# Shaping a minibinder against ribosome-recycling factor

The starting design is a 69-residue minibinder that lays two helices against bacterial ribosome-recycling factor.

Starting design: SGETKEERIARKLKEAEEQAAYIEQQKEKLRRMIEKGEDPEEVAKFLKYVKALMEMQKKNLEEIEREMQ

Target: MNYEEIKSTADNEMKEAVKSFEGRIANIKAGRASESVLDGITFSYFGNETPINQAATITIPEARLLVIKPWDKSNIGPIEKAILKADIGINPQNDGEVIRLPFPTLTEDRRKEYTKEVSKYAEDAKVSIRNKRRDAMDDVKKSEKSGDITEDDRFSLEEELQNITDKSIDEVEKLADKKNKELLTV

Folding the sequences together gives this model.
């Protein structure tokens, strides 16, 4: 492998590890109301599956409350039914004018559990990143031995690989801290 | 939650623009159904859907206009 191939492969693999970690902790719900809970939920309108946000105003008046106001009141029943069918873990409250989705409060025990999961996923990601560094360092050794890179290239590439590793680990730690702050503020 | 009148109206106008874009997509689908010679009964049902969407948009725009006054 040449210099740029080794560097690019390591950088991409470490970015994938960070992205995978970010996706895993995004699945850990912080208990805040979000319009994204409605993503992919449709109701039948004139025989056609219609997104809720194309037939209603959606607001978040409080951190744990999402409110849906159908522009046509006749849709409130069908929209409520679609939400129930989606089984999102929230029981919609229909007053005939709006649908309220109260997001449950995280208990202290549940919050601690999620913080523990974030820490576990962060350590798994760091281990994966360090394994990618090890793989890249092995590629450096092979490429120098084969003559594909010079000794000067090896030293430069080892420094760059360490810098990419440190940056990737810092990113994992920043993402973990951000998620833990979200869990604490609810 | 602490949203000003101006912020609410701007949000509702953005929602109306997104709805207009969605309706245009449905009109294009209707046009393609006609061009492909799809079942006239299915075309008629989809036309009713597009008209219903347009009527809902009209009501939403009227409400926004009243709120701006």
């Amino acid at each position: 492998m040449n210099y740029e191939e080794i560097k690019s492969t390591a950088d991409n693999e470490m970015k994938e590890a960070v992205k995978s970690f970010e996706g895993r902790i995004a699945n850990i719900k912080a208990g805040r109301a979000s319009e994204s809970v409605l993503d992919g939920i449709t109701f039948s309108y004139f025989g056609n599956e219609t997104p809720i946000n194309q037939a209603a105003t959606i607001t978040i008046p409080e951190a744990r409350l999402l409110v849906i106001k159908p522009w046509d009141k006749s849709n409130i029943g069908p929209i409520e039914k679609a939400i129930l069918k989606a089984d999102i873990g929230i029981n919609p409250q229909n007053d005939g004018e709006v649908i309220r989705l109260p997001f449950p409060t995280l208990t202290e025990d549940r919050r601690k559990e999620y913080t523990k999961e974030v820490s576990k996923y962060a350590e798994d990601a760091k281990v994966s990143i360090r394994n990618k560094r090890r793989d890249a360092m092995d590629d450096v050794k092979k490429s120098e031995k084969s003559g594909d890179i010079t000794e000067d290239d090896r030293f430069s590439l080892e420094e760059e690989l360490q810098n990419i590793t440190d940056k990737s680990i810092d990113e994992v730690e920043k993402l973990a801290d951000k998620k833990n702050k979200e869990l604490l503020t609810v | 939650s602490g949203e000003t009148k101006e912020e609410r109206i701007a949000r509702k106008l953005k929602e109306a623009e997104e709805q207009a874009a969605y309706i245009e997509q449905q009109k294009e689908k209707l046009r393609r159904m006609i061009e492909k010679g799809e079942d006239p009964e299915e075309v008629a049902k989809f036309l009713k859907y597009v008209k219903a969407l347009m009527e809902m948009q009209k009501k939403n725009l009227e409400e926004i206009e009243r709120e701006m006054q």

On the binder's first helix, E15 hydrogen-bonds to target T57, Q19 bonds to the backbone of target Q54 and touches W71, and Y22 rests on target P51 and Q54. On the second, F46, Y49, A52 and L53 cover a patch formed by target Y45, F46, N48 and T50, while binder M56 and N60 meet target W71. All structures and outcomes here are computed, and none has been checked by experiment.

Each trial alters the current lead, meaning the best design so far. Changes always name binder residues.

## Trial 1

What do Q19->R and A52->F do to the starting design?

The calculation strongly disfavors the pair. Originally, Q19 contacts target Q54 and W71, and the small A52 sits against target Y45 and F46. The variant cannot be placed reliably, so its contacts are unknown. Crowding by the larger side chains is plausible, but neither change can be singled out.

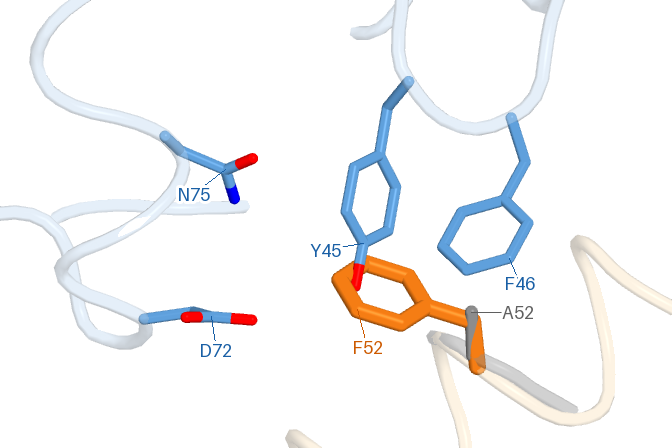
A52->F laid onto the earlier pose, with the old side chain gray, the new one orange, and target Y45, F46, D72 and N75 blue. Dashes in these pictures mark polar contacts in a single prediction; some don't hold up in repeat predictions, and the text doesn't count them.

## Trial 2

How does the second helix take Y49->F with N60->R?

Predicted binding is far weaker, and no trustworthy pose emerges. Phenylalanine lacks the hydroxyl with which Y49 can bond to target T50, while arginine puts a long, charged chain where N60 meets target W71. Either could be responsible.

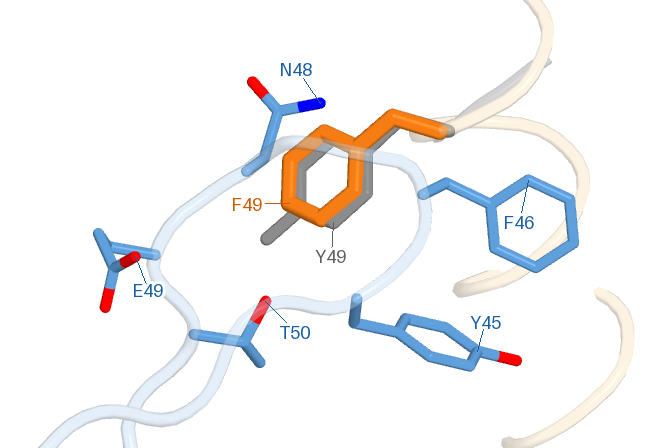
Y49->F laid onto the earlier pose, near target Y45, F46, N48 and T50.

## Trial 3

What about Y49->M and N60->M at the same positions?

This is a poorer predicted binder, so the starting design stays. Methionine is hydrophobic but offers neither tyrosine's flat ring nor asparagine's amide. With the placement again uncertain, there are no dependable contacts to show which loss matters.

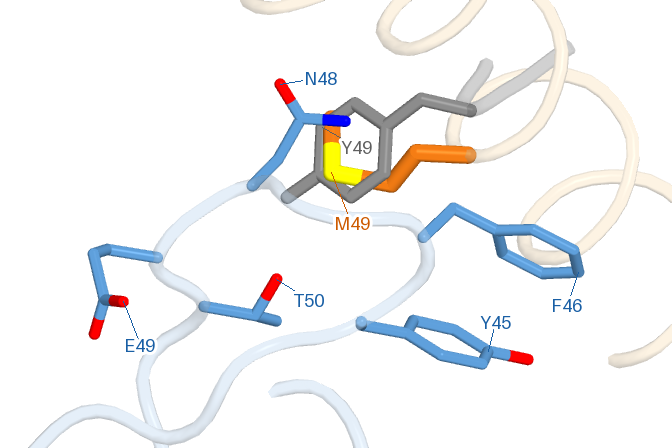
Y49->M beside target Y45, F46, N48 and T50.

## Trial 4

What follows from shortening a side chain with E15->D?

Predicted binding is about the same, and the change is not kept. E15 touches and hydrogen-bonds to target T57, whereas aspartate, one carbon shorter, makes no lasting contact. The original bond apparently contributes little.

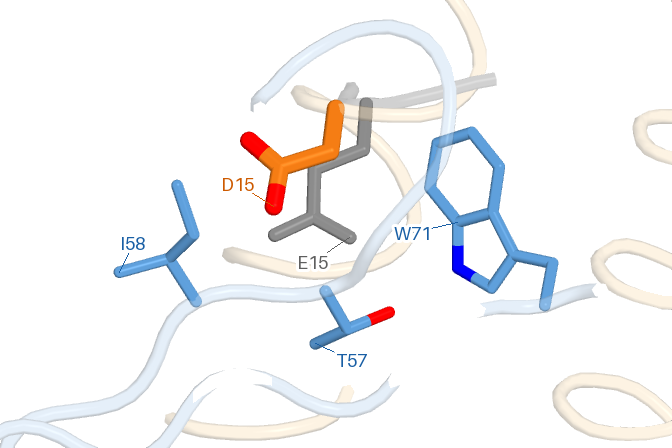
E15->D near target T57, I58 and W71.

## Trial 5

How do E15->Q and E18->K fare on the first helix?

The calculation favors them, and this variant becomes the current lead. Q15 trades the contact with target T57 for hydrogen bonds to the backbone of target N53 and A56. An amide can donate hydrogen bonds as well as accept them, which a charged carboxylate cannot. Position 18 only grazes target Q54 before and after.

Elsewhere, binder E3 gains packing and a backbone-to-backbone bond with target I60, and binder K59 meets target W71. The contacts point to Q15, though the pairing prevents firm credit.

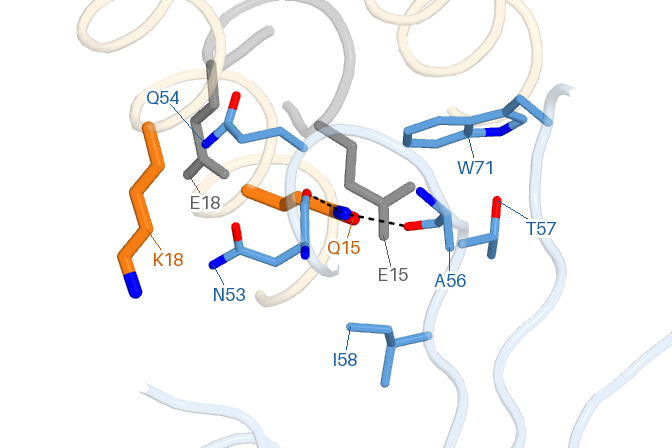
E15->Q and E18->K with target N53, Q54, A56 and T57.

## Trial 6

What happens with A52->M alone?

The change is computed to be unfavorable. Alanine nestles against target Y45 and F46, while methionine only brushes Y45. A larger hydrophobic group does not guarantee more packing, and this spot seems to suit little more than a methyl.

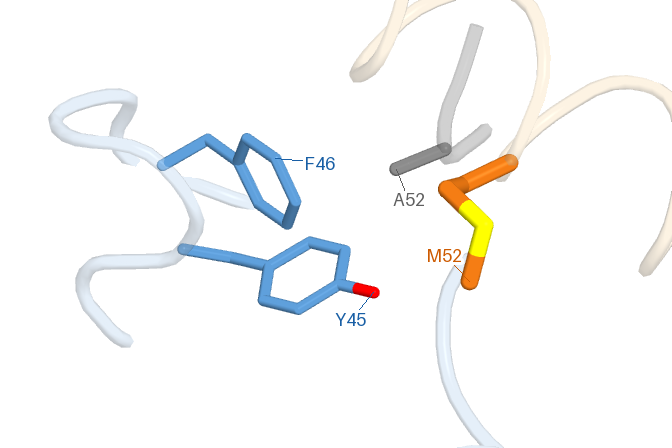
A52->M beside target Y45 and F46.

## Trial 7

How does Q19->R behave by itself?

Predicted binding is weaker. In the current lead, Q19 lies against target W71. Arginine instead rests on target Q54 and bonds to the backbone of target N53 and A56, the partners of binder Q15. Q15 loses both and turns to target E35, and binder E63 loses its bond to target T57. The new bonds appear to displace existing ones rather than add to them.

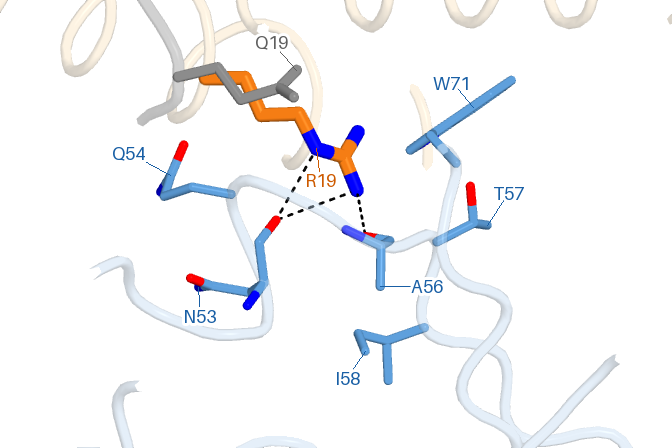
Q19->R among target N53, Q54, A56 and W71.

## Trial 8

What is the effect of K45->L on the second helix?

The result is a better predicted binder, and L45 is carried forward. Lysine has no steady contact with the target, and leucine just reaches target F46. A nonpolar neighbor may suit that ring, or leucine may steady the helix, but so light a contact does not fully explain the gain.

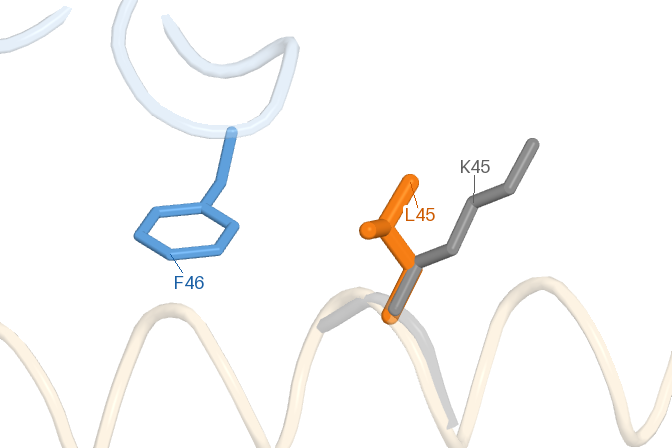
K45->L near target F46.

## Trial 9

Where do E3->D and K18->E take the design?

Predicted binding is much stronger, and both changes enter the current lead. In the binder's opening loop, D3 keeps the backbone hydrogen bonding and packing that E3 has with target I60. The restored E18 hydrogen-bonds to target N53, where lysine only skims target Q54.

Binder R11 exchanges a bond to the backbone of target I58 for packing against target I58 and I60, and binder E63 settles against target W71. The gain may come from this broader adjustment, and it cannot be divided between the two changes.

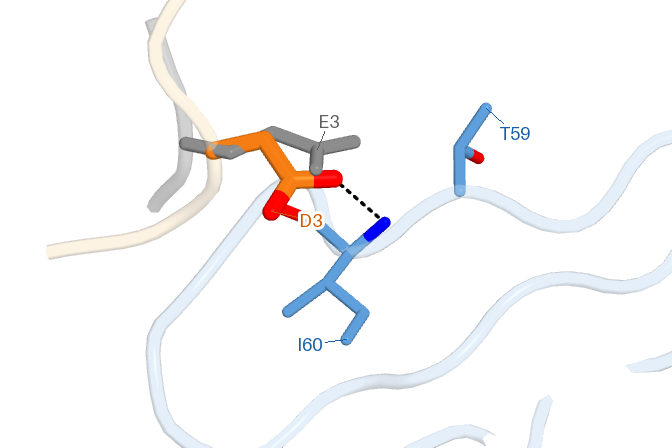
E3->D alongside target T59 and I60.

## Trial 10

What comes of combining F46->Y with L53->K?

The combination is computed to be highly unfavorable, with no reliable placement. Beforehand, binder F46 leans on target N48, and L53 lightly touches target T50. Adding a hydroxyl and a charge to this largely nonpolar face could disturb either the interface or the binder's own packing.

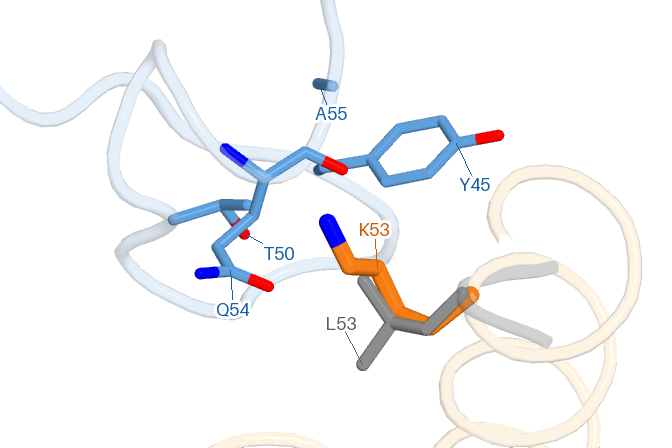
L53->K laid onto the earlier pose, near target Y45, T50, Q54 and A55.

## Trial 11

How does the current lead respond to Q15->K?

The variant is a far poorer predicted binder. Lysine forms a salt bridge with target E35 but gives up the bonds to the backbone of target N53 and A56. Binder R11 loses its own bridge to E35 and its packing on target I58, and D3 loses its backbone pairing with target I60. The lysine seems to compete for a partner that is already engaged.

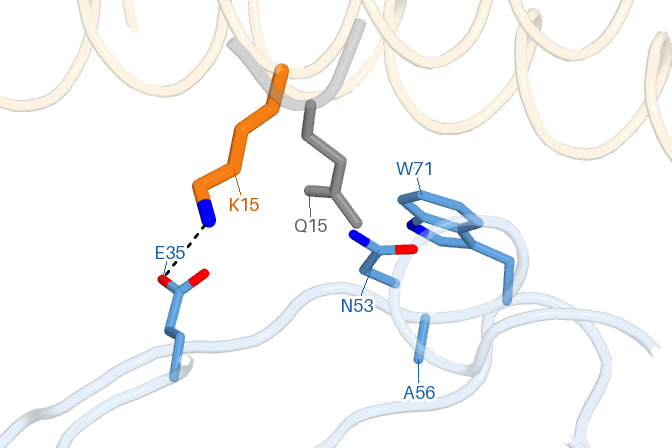
Q15->K with target E35, N53, A56 and W71.

## Trial 12

What do D3->I and Y22->T produce together?

They are disfavored by the calculation. I3 has no lasting hold on the target, and binder R11 stops packing against target I58 and I60. T22 touches and bonds to target Q54, but lacks tyrosine's contact with target P51 and its bond to the backbone of target E49, probably for want of reach. Both sites lose contacts, so the cause remains open.

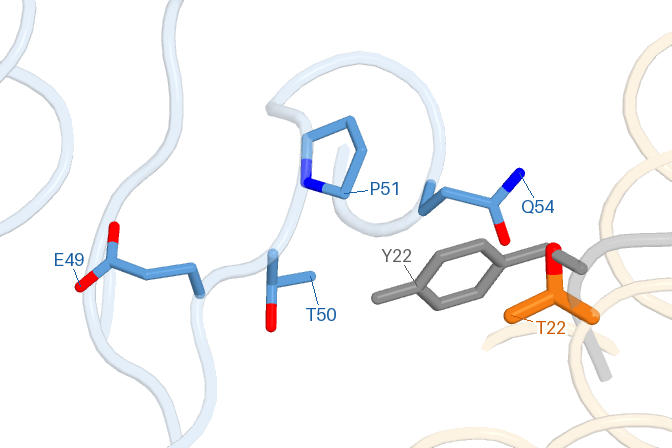
Y22->T near target E49, T50, P51 and Q54.

## Trial 13

What if R11->Y and E63->L replace two charged residues?

Predicted binding becomes much weaker. Y11 hydrogen-bonds to target E35 but lacks arginine's salt bridge and its packing along target I58 and I60. L63 makes no steady contact, whereas glutamate bonds to target T57 and W71. Binder D3, E18 and Y22 also lose hydrogen bonds, suggesting a disturbance that spreads beyond either site.

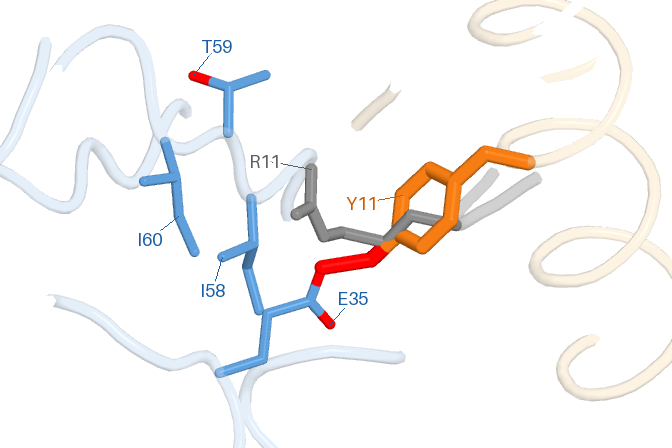
R11->Y beside target E35, I58, T59 and I60.

## Trial 14

How does Y49->F fare when paired with M56->I?

The pair makes a poorer predicted binder. F49 still lies against target Y45, F46 and N48, but touches target T50 without the hydrogen bond. I56 keeps methionine's partners, target Y45, A55 and W71. However, binder Q19 stops packing against target Q54 and W71, as does R11 against target I58. The missing hydroxyl and the branched shape at position 56 are both candidate causes.

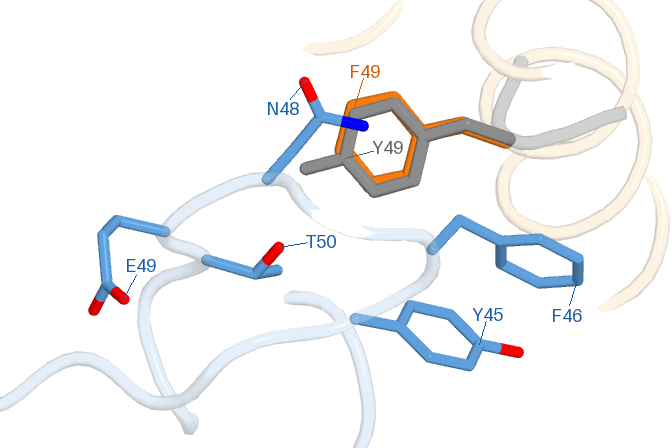
Y49->F among target Y45, F46, N48 and T50.

## Trial 15

What results from L45->K together with A52->F?

This variant is heavily disfavored by the calculation and has no dependable pose. It reverses the gain of trial 8 and enlarges the alanine facing target Y45 and F46. Earlier single changes suggest that both could hurt, though their shares here are unknown.

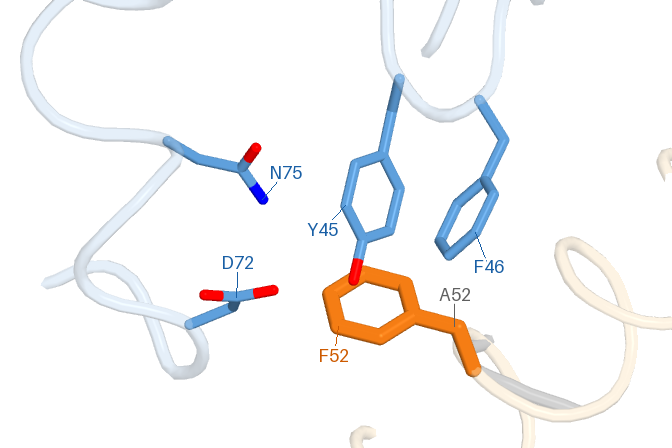
A52->F laid onto the earlier pose, with target Y45, F46, D72 and N75.

## Trial 16

What does M56->V do on its own?

It is computed to be unfavorable. Valine retains target A55 and W71 and adds Q54, but no longer reaches Y45. Binder Q19, L45 and L53 gain contacts, yet R11 and Q19 lose the same packing as in trial 14. That recurrence suggests that side chains branching close to the backbone seat the helices less well here than flexible methionine does.

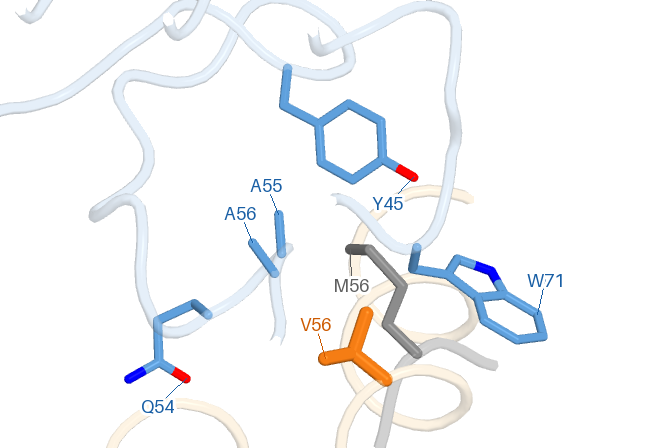
M56->V with target Y45, Q54, A55 and W71.

## Trial 17

How do L45->V and L53->I compare with the current lead?

Predicted binding is essentially unchanged, and the pair is not adopted. V45 rests against target F46, while I53 loses leucine's faint touch on target T50. Binder Y22 loses its bond to target E49, and A52 and E63 lose some packing. These nonpolar swaps seem tolerated, although their effects could be cancelling.

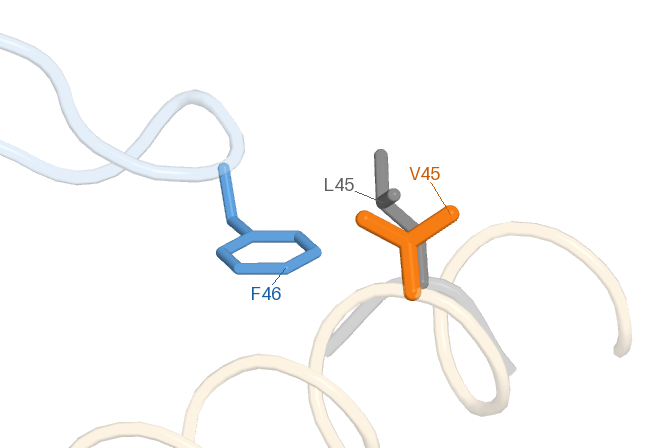
L45->V beside target F46.

## What this target wants

The best design overall comes from trial 9. It carries E3->D, E15->Q and K45->L, with position 18 back at glutamate. It is a far better predicted binder than the start, and its interface is modelled with confidence.

Final design: SGDTKEERIARKLKQAEEQAAYIEQQKEKLRRMIEKGEDPEEVALFLKYVKALMEMQKKNLEEIEREMQ

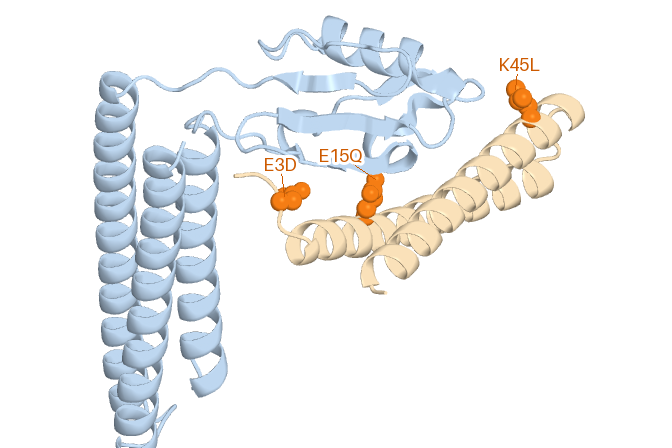
The final complex, with the target pale blue, the binder pale orange and side chains that differ from the start as orange spheres.

Along the binder's opening loop and first helix, the predictions favor a largely polar network. D3 pairs with the backbone of target I60, and R11 bridges to target E35 while lying along I58 and I60. A neutral amide at position 15 bonds to the backbone of target N53 and A56. E18 engages target N53, Q19 meets target Q54 and W71, and Y22 reaches target E49 and P51. Lysine at 15 and arginine at 19 are disfavored, apparently because they take their neighbors' partners.

On the second helix, the predictions favor a close fit to the target's aromatic Y45, F46 and W71: a nonpolar residue at binder position 45, a small one at 52 and flexible methionine at 56. Binder Y49 combines ring packing with a bond to target T50, while binder K59, N60 and E63 gather around target W71.

The evidence is clearest at positions 15, 19, 45, 52 and 56, each changed alone. Overall, the predictions favor avoiding bulk at 52, short branched side chains at 56, and new positive charges that compete with contacts already in place.